An aspartate exposed on a helix was the most distinctive feature of this site, because it offered a binder a fixed negative charge beside a largely nonpolar helical surface. The target was an antibiotic biosynthesis monooxygenase from Alphaproteobacteria, possibly a single domain of the full protein.

Target sequence: MTVTPVNGACAYVWTYKVKPEQRAAFAEAYGPNGVWPEFFSQSPGYIRTDILADRDDPNRFSTIDYFANADARPALVAEQAEAFAAIDKRWEEATVEETFIGVFTVDSNA

The binder was a nanobody, numbered here sequentially along the chain rather than by an antibody scheme.

Starting binder sequence: EVQLVESGGGVVQPGGSLRLSCVASRIISKPEVVAWYRQTPGNQRDWLATINTNGSANYADSVKGRFTVSRDNAKNTVYLQMNSLRPEDTALYYCRDFLSPYWGQGTLVTVSS

The two are predicted to dock like this:
């Protein structure tokens, strides 16, 4: 089931370069049914996560985490900080690069 | 990108206190959810405490009651007050905004008997 973000929702965009031997596990953990969406679903403002595979580099991915407003993600990660940190720690060594691209607002009127 | 810089580490005797600071390297960026971590040689970084923009804080059991995190949003600064320090608190201390994948240099705290 896919929920379309409404105008004004927040999108958090990341890119990753993963170690080849970790690729399948990473894609599962960071994909829509993985550990990160499961963690984020504790927020009533969580909408969904998309994982995008780089067309030209099989070990490069992007994720987009959608939340209904600007407060939902900060409130969740602060309230569940120990769990957030544990997931982050578990997967830190799966990547050789990780980049936070930014926080974007969905603009359906453009 | 916002880089947080740690400072205030030093050498202190058991039972002593230190206050660490975590400040944005550029004033135009405001950290949101900031966490403190520590790391001993050969180990991954351990989460210690987190503070939200409204001042709400959470702590790991290992430091609860001895450490207090606070923030001054006007100065874009987060503090870690460490009391009743023990030798096992000796570590390199880091702060990080949860949106940042980057780590600073850290600030060294040594608790020597």
């Amino acid at each position: 089931m896919t929920v379309t973000p409404v105008n004004g929702a927040c999108a958090y965009v990341w890119t990753y370069k993963v170690k080849p031997e970790q690729r399948a596990a990473f894609a599962e953990a960071y994909g829509p049914n993985g550990v990160w969406p499961e963690f984020f679903s504790q927020s009533p403002g969580y909408i969904r996560t998309d994982i995008l595979a780089d067309r030209d580099d099989p070990n490069r991915f992007s994720t987009i985490d959608y939340f209904a407003n600007a407060d939902a993600r900060p409130a969740l990660v602060a309230e569940q900080a120990e769990a957030f940190a544990a997931i982050d720690k578990r997967w830190e060594e799966a990547t050789v690069e990780e980049t936070f691209i930014g926080v974007f607002t969905v603009d359906s009127n453009a | 990108e916002v880089q947080l810089v740690e400072s205030g580490g030093g050498v202190v005797q058991p039972g002593g206190s230190l206050r660490l600071s975590c400040v944005a390297s550029r004033i135009i960026s405001k950290p949101e959810v900031v966490a403190w971590y520590r790391q001993t040689p050969g180990n991954q970084r351990d989460w210690l405490a987190t503070i939200n923009t409204n001042g709400s804080a959470n702590y790991a059991d290992s430091v609860k009651g001895r450490f207090t995190v606070s923030r001054d949003n006007a100065k874009n600064t987060v503090y870690l007050q460490m009391n009743s320090l023990r030798p096992e608190d000796t570590a390199l201390y880091y702060c990080r905004d949860f949106l940042s994948p980057y780590w600073g240099q850290g600030t060294l705290v040594t608790v020597s008997s």

The aspartate was target D88. Around it, the helices presented small and nonpolar residues (P74, V77, A78, A81, F84, A85) and charged ones (E79, K89, E92). Strands added Y12, W14, E98, F100 and V103. In the starting design, R96 in CDR3 of the binder formed a salt bridge with D88. Its CDR3 neighbours F98, L99 and P101 lay against V77, A81 and F84, against Y12 and F100, and against E98, respectively. From CDR1, V33 covered P74, V77 and A78. From CDR2, T50 touched A81, N52 touched A78, and N58 hydrogen-bonded to the backbone of A78. The framework also took part: R45 paired with E92, D46 paired with K89, Q44 lay against K89, and W47 covered A81, E82 and A85. The structures and effects described here were computed with a prediction model, not measured, and may not reflect real binding.

The first design carried P101→L, in CDR3. Under this mutation, interaction with the target was predicted to be plainly disfavoured relative to the starting design, which remained the reference. P101 had rested against target E98, whereas L101 turned to F84. Several contacts appeared elsewhere: N52 reached P74, and the backbones of F98 and L99 hydrogen-bonded to R73 and W14. These gains evidently did not compensate in the prediction. One possible reason is that the larger, more flexible leucine fitted less well than the compact proline.

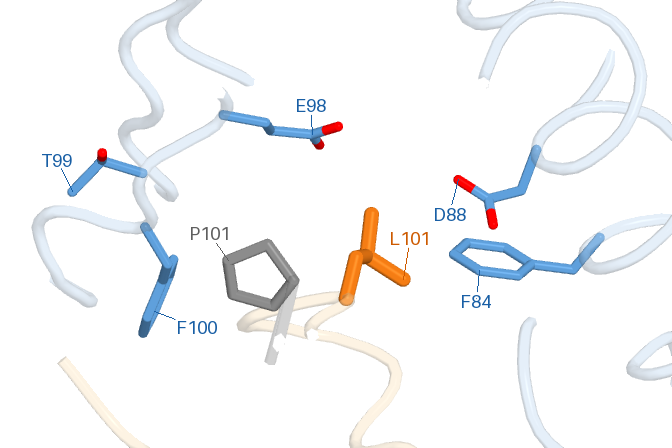
Close-up of P101→L in the binder, with the old side chain in gray, the new one in orange and target residues F84, D88, E98, T99 and F100 in blue. These views use one predicted model apiece and draw its polar contacts as dashes; only those that persist from model to model count as bonds in the text.

The binder was next changed by T50→G, in CDR2. The predicted consequence for binding was a plain impairment, and the reference was kept. T50 had made a nonpolar contact with target A81. Glycine, which has no side chain, made no lasting contact with the target, and V33 of the binder also lost its contact with P74. The simplest inference is that removing the threonine side chain left the surface around A81 less well covered.

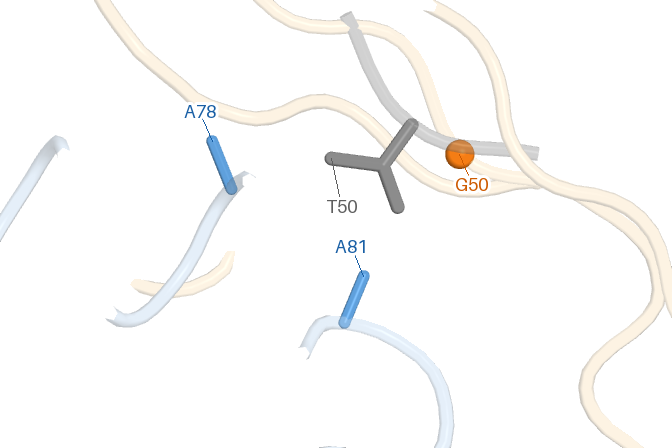
Close-up of T50→G in the binder, with target residues A78 and A81.

With N52→D, also in CDR2, the predicted hold of the binder on the target tightened plainly, and this design became the new reference. The contacts did not explain the gain. N52 had lain against target A78, while D52 made only marginal contact with it. The mutation exchanged a neutral polar side chain for a negatively charged one of similar size, but no new partner for that charge was seen on the target. The improvement was therefore recorded without a structural reason.

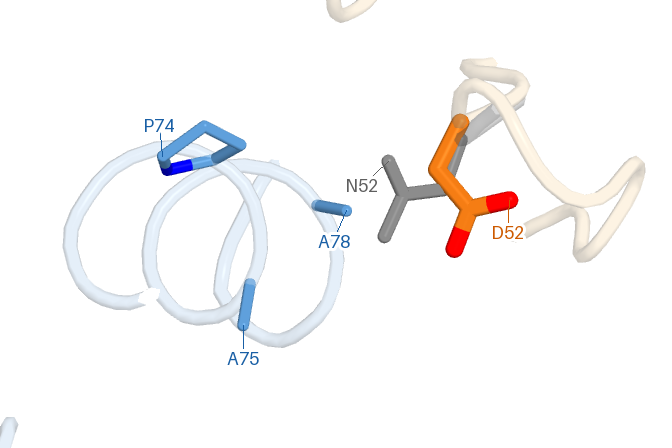
Close-up of N52→D in the binder, with target residues P74, A75 and A78.

Predicted binding by the V33→G design trailed that of the reference by a large margin, and D52 was carried forward with V33 intact. In the reference, V33 of CDR1 covered P74, V77 and A78, a nonpolar patch on the target. The model could not place the glycine design reliably, so no new contacts could be read for G33. Loss of the valine side chain, and with it the nonpolar cover over this patch, was the likely cause.

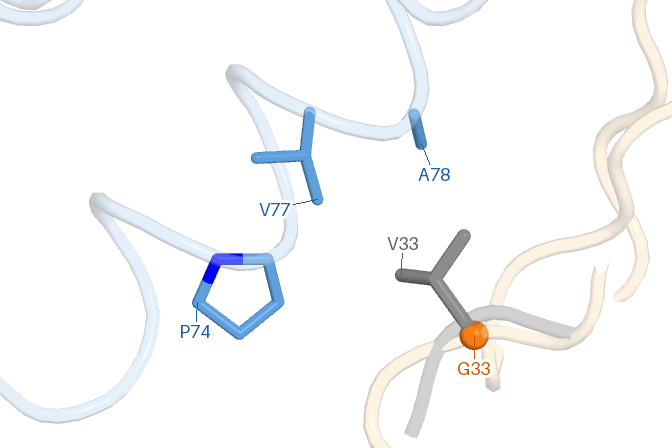
Close-up of V33→G in the binder, with the variant laid onto the earlier design's pose and target residues P74, V77 and A78 shown.

Under N54→S, in CDR2, interaction with the target was predicted to be essentially unaffected, and the reference did not change. N54 had no lasting contact with the target, and neither did S54. Both side chains are small to medium in size, polar and uncharged. A position that did not touch the target would be expected to tolerate such an exchange.

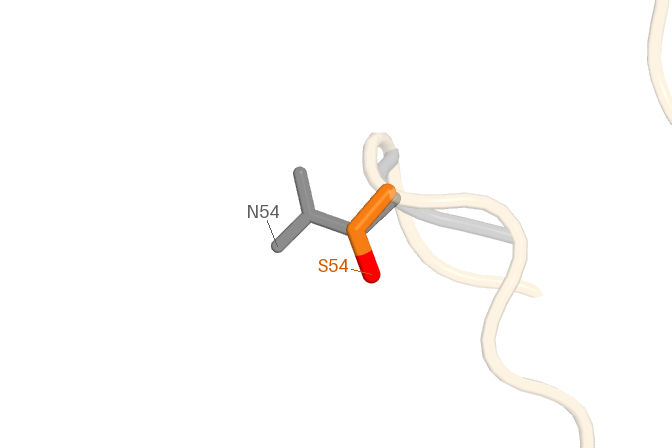
Close-up of N54→S in the binder, where no target residue lies close enough to be drawn.

The binder was then changed by L99→Y, in CDR3. What followed for predicted binding was a severe impairment, and L99 was retained. In the reference, L99 sat among target residues Y12, W14 and F100. Y99 still met Y12 and F100 and added V103, but it lost W14, and a hydrogen bond from W103 of the binder to E92 of the target disappeared as well. The tyrosine was aromatic and made several contacts, so contact number alone did not decide the result. Its greater bulk and its polar hydroxyl probably suited this nonpolar pocket less well than leucine did.

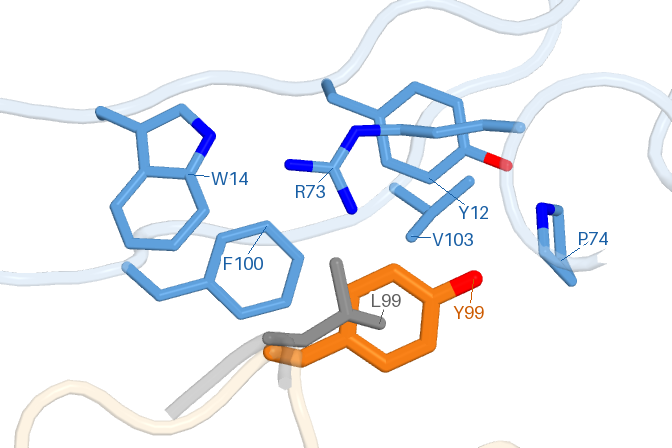
Close-up of L99→Y in the binder, with target residues Y12, W14, R73, P74, F100 and V103.

With R96→G, in CDR3, the predicted hold of the binder on the target loosened greatly, and the reference stood. R96 had formed the salt bridge with target D88. Glycine has neither charge nor side chain, and the model gave no reliable placement for the altered design. The inference is that D88 was left without its positively charged partner.

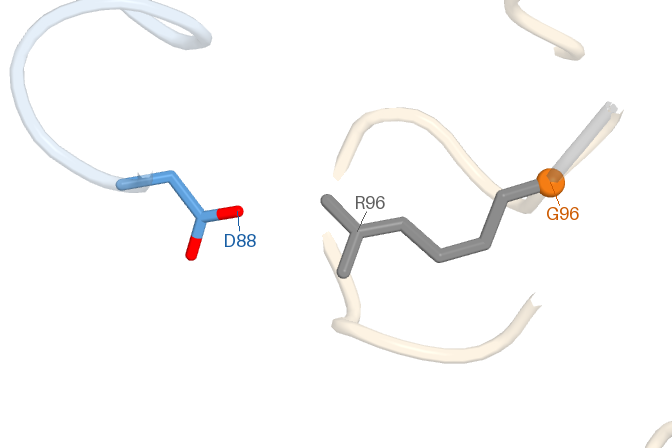
Close-up of R96→G in the binder, with the variant laid onto the earlier design's pose and target residue D88 shown.

Predicted binding by the F98→W design resembled that of the reference, which was kept. F98 of CDR3 lay against V77, A81 and F84 of the target. W98 held all three and extended to A85. D52 also regained contact with A78, while V33 lost its own contact with that residue. Both side chains are large, aromatic and mainly nonpolar, which may be why the exchange made little difference.

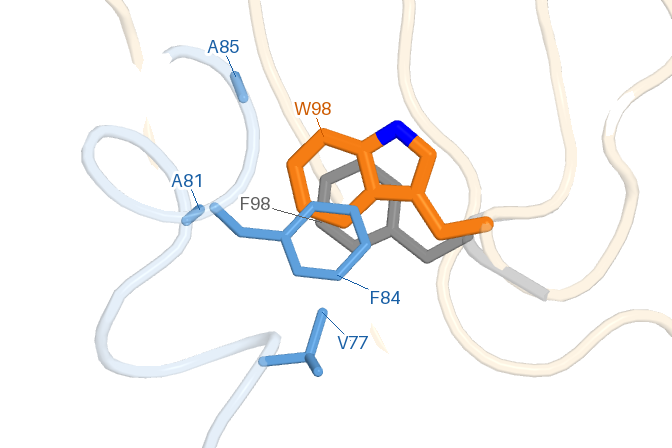
Close-up of F98→W in the binder, with target residues V77, A81, F84 and A85.

Under P101→Y, interaction with the target was predicted to be plainly disfavoured, and P101 remained in the reference. Unlike the leucine tried earlier, Y101 kept the contact with target E98 and even added D88. Elsewhere, L99 lost W14 and W103 lost its hydrogen bond to E92. Loss of the E98 contact therefore could not account for both results at this position. What leucine and tyrosine shared was greater bulk than proline, and this may have disturbed the fit of CDR3.

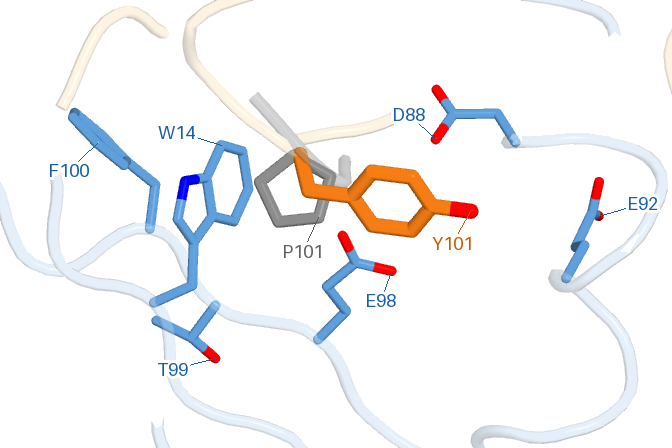
Close-up of P101→Y in the binder, with target residues W14, D88, E92, E98, T99 and F100.

The binder was changed by V33→L, in CDR1. The predicted result for binding was a plain impairment, smaller than that seen with glycine, and V33 was kept. L33 still covered V77 and A78 of the target but no longer reached P74. Leucine is as nonpolar as valine but larger, so size was the probable difficulty here. Taken with the glycine result, this suggested that the patch needed a nonpolar side chain of about valine's size.

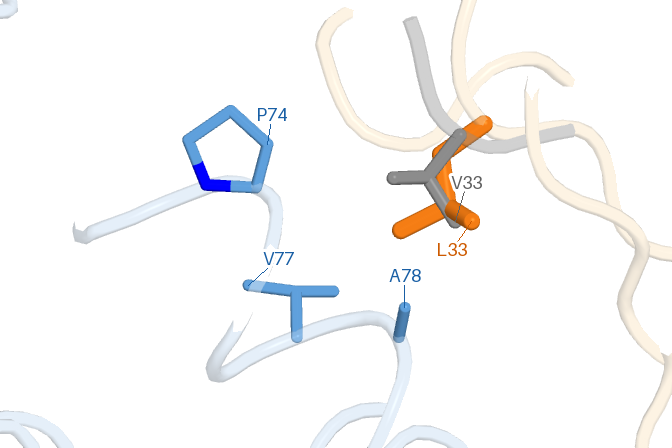
Close-up of V33→L in the binder, with target residues P74, V77 and A78.

With R96→V, the predicted hold of the binder on the target again loosened greatly, and the arginine was retained. Valine restored some side chain at the position, in contrast to glycine, but not the positive charge that had paired with target D88. Once more the model gave no dependable placement. The loss of charge was common to both mutations and remained the likeliest explanation.

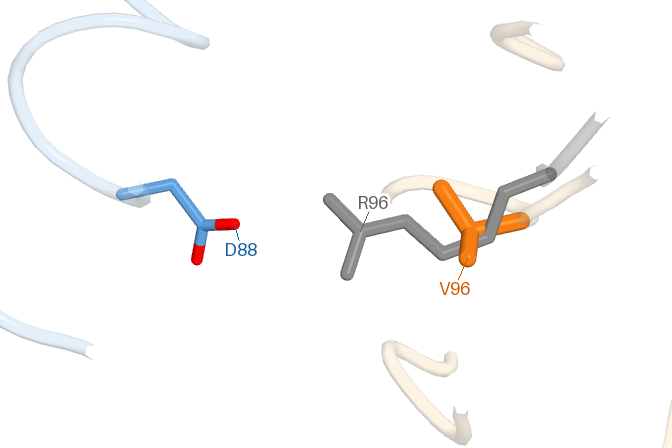
Close-up of R96→V in the binder, with target residue D88.

Predicted binding by the N58→R design, altered in CDR2, plainly surpassed that of the reference, and R58 was carried forward. N58 had hydrogen-bonded to the backbone of target A78. R58 gave up that bond and engaged the next residue, E79, through a hydrogen bond to its backbone, side-chain contact and a salt bridge. A long, positively charged side chain facing a glutamate offered a plausible reason for the gain.

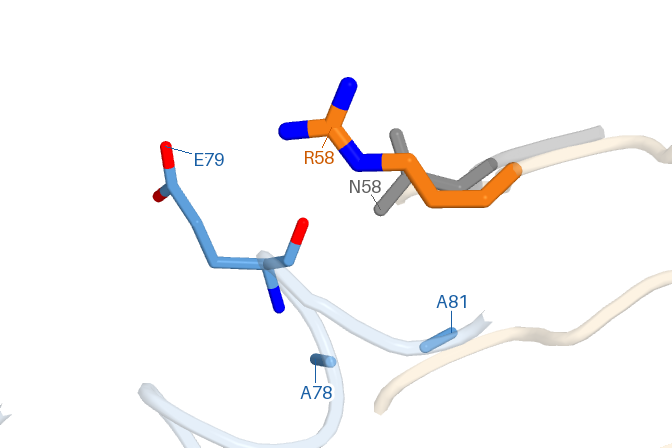
Close-up of N58→R in the binder, with target residues A78, E79 and A81.

Under S100→T, in CDR3, interaction with the target was predicted to be plainly favoured, and this design became the reference in turn. S100 had made no lasting contact with the target, whereas T100 lay against F100. Neighbouring residues shifted too: L99 reached V103, and Y102 both touched F100 and hydrogen-bonded to its backbone. Threonine differs from serine by one methyl group, and this small nonpolar addition probably suited the aromatic surface of F100.

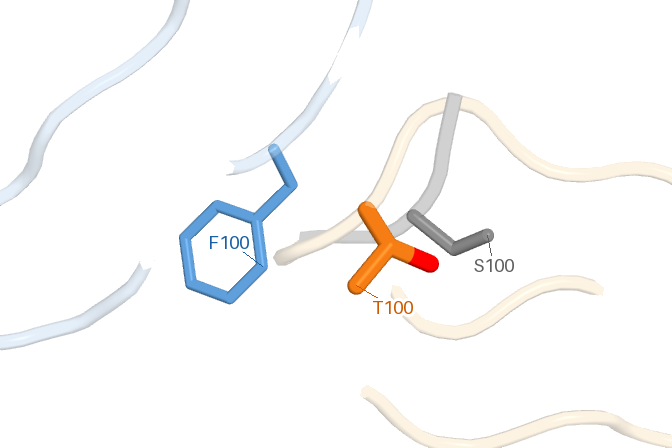
Close-up of S100→T in the binder, with target residue F100.

The binder was changed by T100→E at the same position. The predicted effect on binding was a plain impairment, and T100 was kept. E100 made only marginal contact with target F100. L99 lost V103, and Y102 lost both its contact with F100 and its hydrogen bond to that residue's backbone, while P101 gained a contact with T99. A negatively charged side chain would be expected to suit the nonpolar ring of F100 less well than threonine.

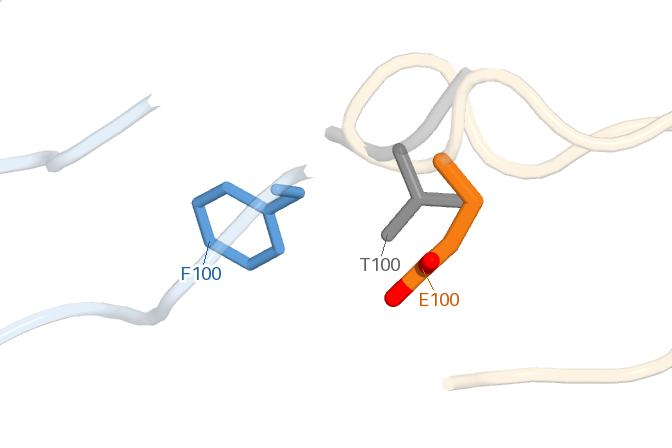
Close-up of T100→E in the binder, with target residue F100.

With A57→S, in CDR2, the predicted hold of the binder on the target was essentially unchanged, and the reference stood. Neither A57 nor S57 made a lasting contact with the target. The mutation added only a small hydroxyl group at a position away from the interface, which was consistent with the absence of any clear effect.

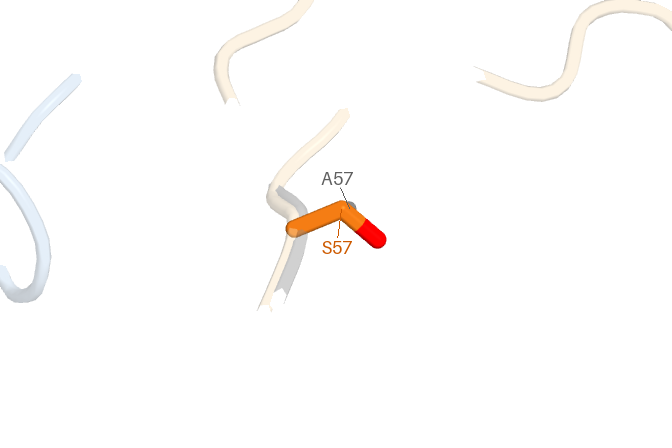
Close-up of A57→S in the binder, where no target residue lies close enough to be drawn.

Predicted binding by the K30→R design, altered in CDR1, resembled that of the reference, which was retained. Both side chains are long and positively charged, and neither touched the target steadily. E32, nearby in the same loop, gained a contact with target P74, but this brought no evident benefit.

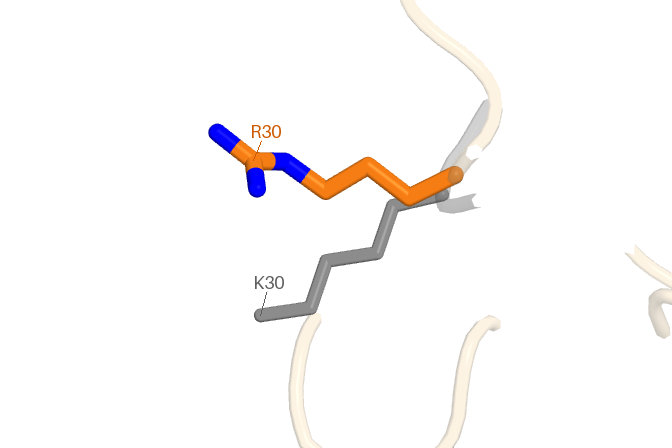
Close-up of K30→R in the binder, where no target residue lies close enough to be drawn.

Under N54→S, now tested alongside D52, R58 and T100, interaction with the target was again predicted to be essentially unaffected, and N54 stayed in the reference. As before, neither residue had a lasting contact with the target. The changes made since the first test had not given this position a visible role.

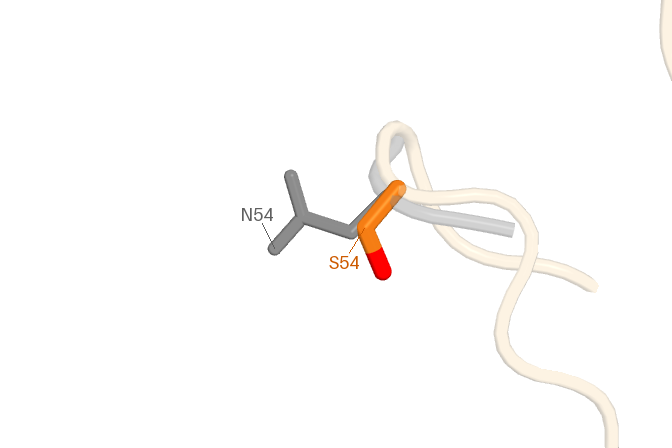
Close-up of N54→S in the binder, made on the later reference, where no target residue lies close enough to be drawn.

The binder was changed by F98→W, also revisited on the later reference. No net effect on binding was predicted, and F98 was kept. W98 again covered V77, A81 and F84 of the target and added A85. E32 met P74, D52 met A78 and R58 met A81, yet these additional contacts did not translate into a predicted advantage. The site appeared to accept either large aromatic side chain.

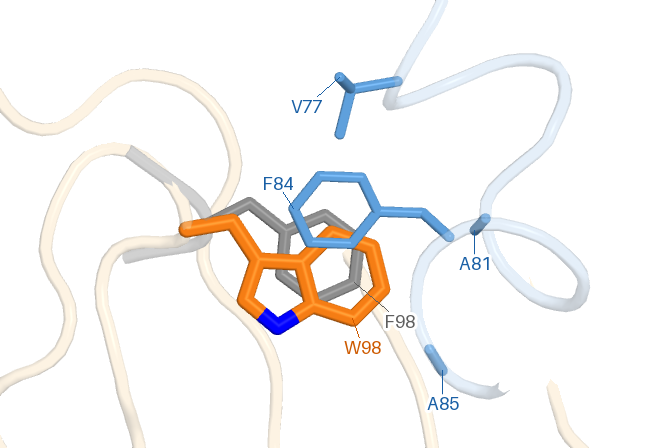
Close-up of F98→W in the binder, made on the later reference, with target residues V77, A81, F84 and A85.

With R96→W, the predicted hold of the binder on the target loosened greatly, and R96 remained in the reference. Unlike glycine and valine, tryptophan gave a readable set of contacts: it lay against F84, A85 and D88. It could not, however, replace the salt bridge with D88. The framework contacts also suffered, as Q44 lost its hydrogen bond to the backbone of K89, R45 its salt bridge with E92, and D46 its salt bridge with K89. New contacts from E32 to P74, and from the backbones of F98 and L99 to R73 and W14, did not offset this. Across all three replacements, the missing positive charge was the consistent feature.

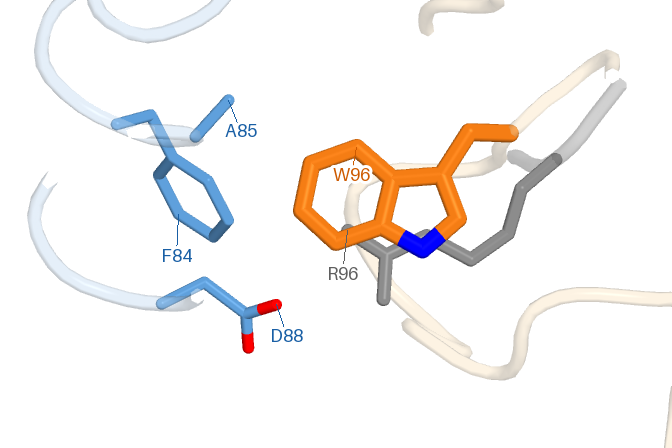
Close-up of R96→W in the binder, with target residues F84, A85 and D88.

The best design overall was therefore the one carrying N52→D, N58→R and S100→T. It was predicted to bind far better than the starting design, and its modelled interface was confident.

Final binder sequence: EVQLVESGGGVVQPGGSLRLSCVASRIISKPEVVAWYRQTPGNQRDWLATIDTNGSARYADSVKGRFTVSRDNAKNTVYLQMNSLRPEDTALYYCRDFLTPYWGQGTLVTVSS

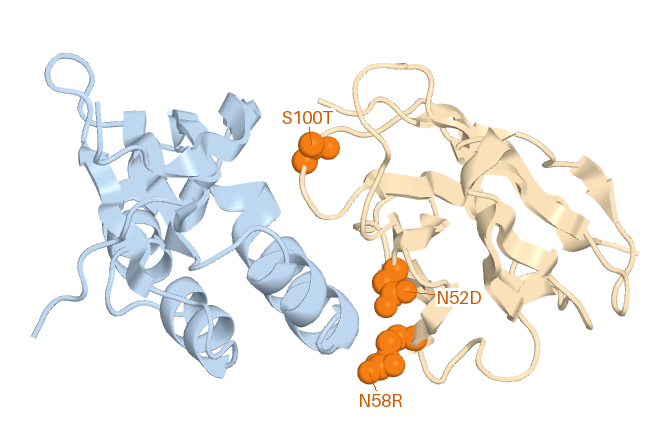
The whole final complex, with the target in pale blue, the binder in pale orange and the side chains that differ from the start shown as orange spheres.

Taken together, the predictions favoured a binder that matched the target's charges at the edges of the site and covered its nonpolar surface with side chains of suitable size. The clearest requirement was a positive charge at position 96, opposite D88: glycine, valine and tryptophan all failed to substitute for arginine in the model. A second arginine, at position 58, was favoured over asparagine beside E79. In the final model it kept its side-chain contact and its hydrogen bond to the backbone there, although the salt bridge was no longer among the steady contacts.

On the nonpolar helical surface, position 33 favoured valine over both the smaller glycine and the larger leucine. Position 98 called for a large aromatic side chain, and phenylalanine and tryptophan served about equally. Position 50 favoured threonine over glycine, in keeping with its contact with A81. Towards the strands, position 99 favoured leucine over tyrosine among Y12, W14, F100 and V103. Position 100 favoured threonine over serine or glutamate beside F100, and position 101 favoured proline over leucine or tyrosine. Aspartate was favoured over asparagine at position 52, but the contacts gave no reason, so this preference should be generalised with caution.

The framework residues Q44, R45, D46 and W47 also appeared to carry part of the interface through K89, E92 and the A81 to A85 stretch. They were never mutated, so their importance was inferred from contacts alone. Positions 30, 54 and 57 tolerated the conservative changes tried and offered little evident leverage. The predictions advised against removing the charge facing D88, stripping side chains from positions 33 and 50, adding bulk at positions 33, 99 and 101, and placing a negative charge against F100. They also cautioned against counting contacts as a guide, since several designs gained contacts without any predicted improvement.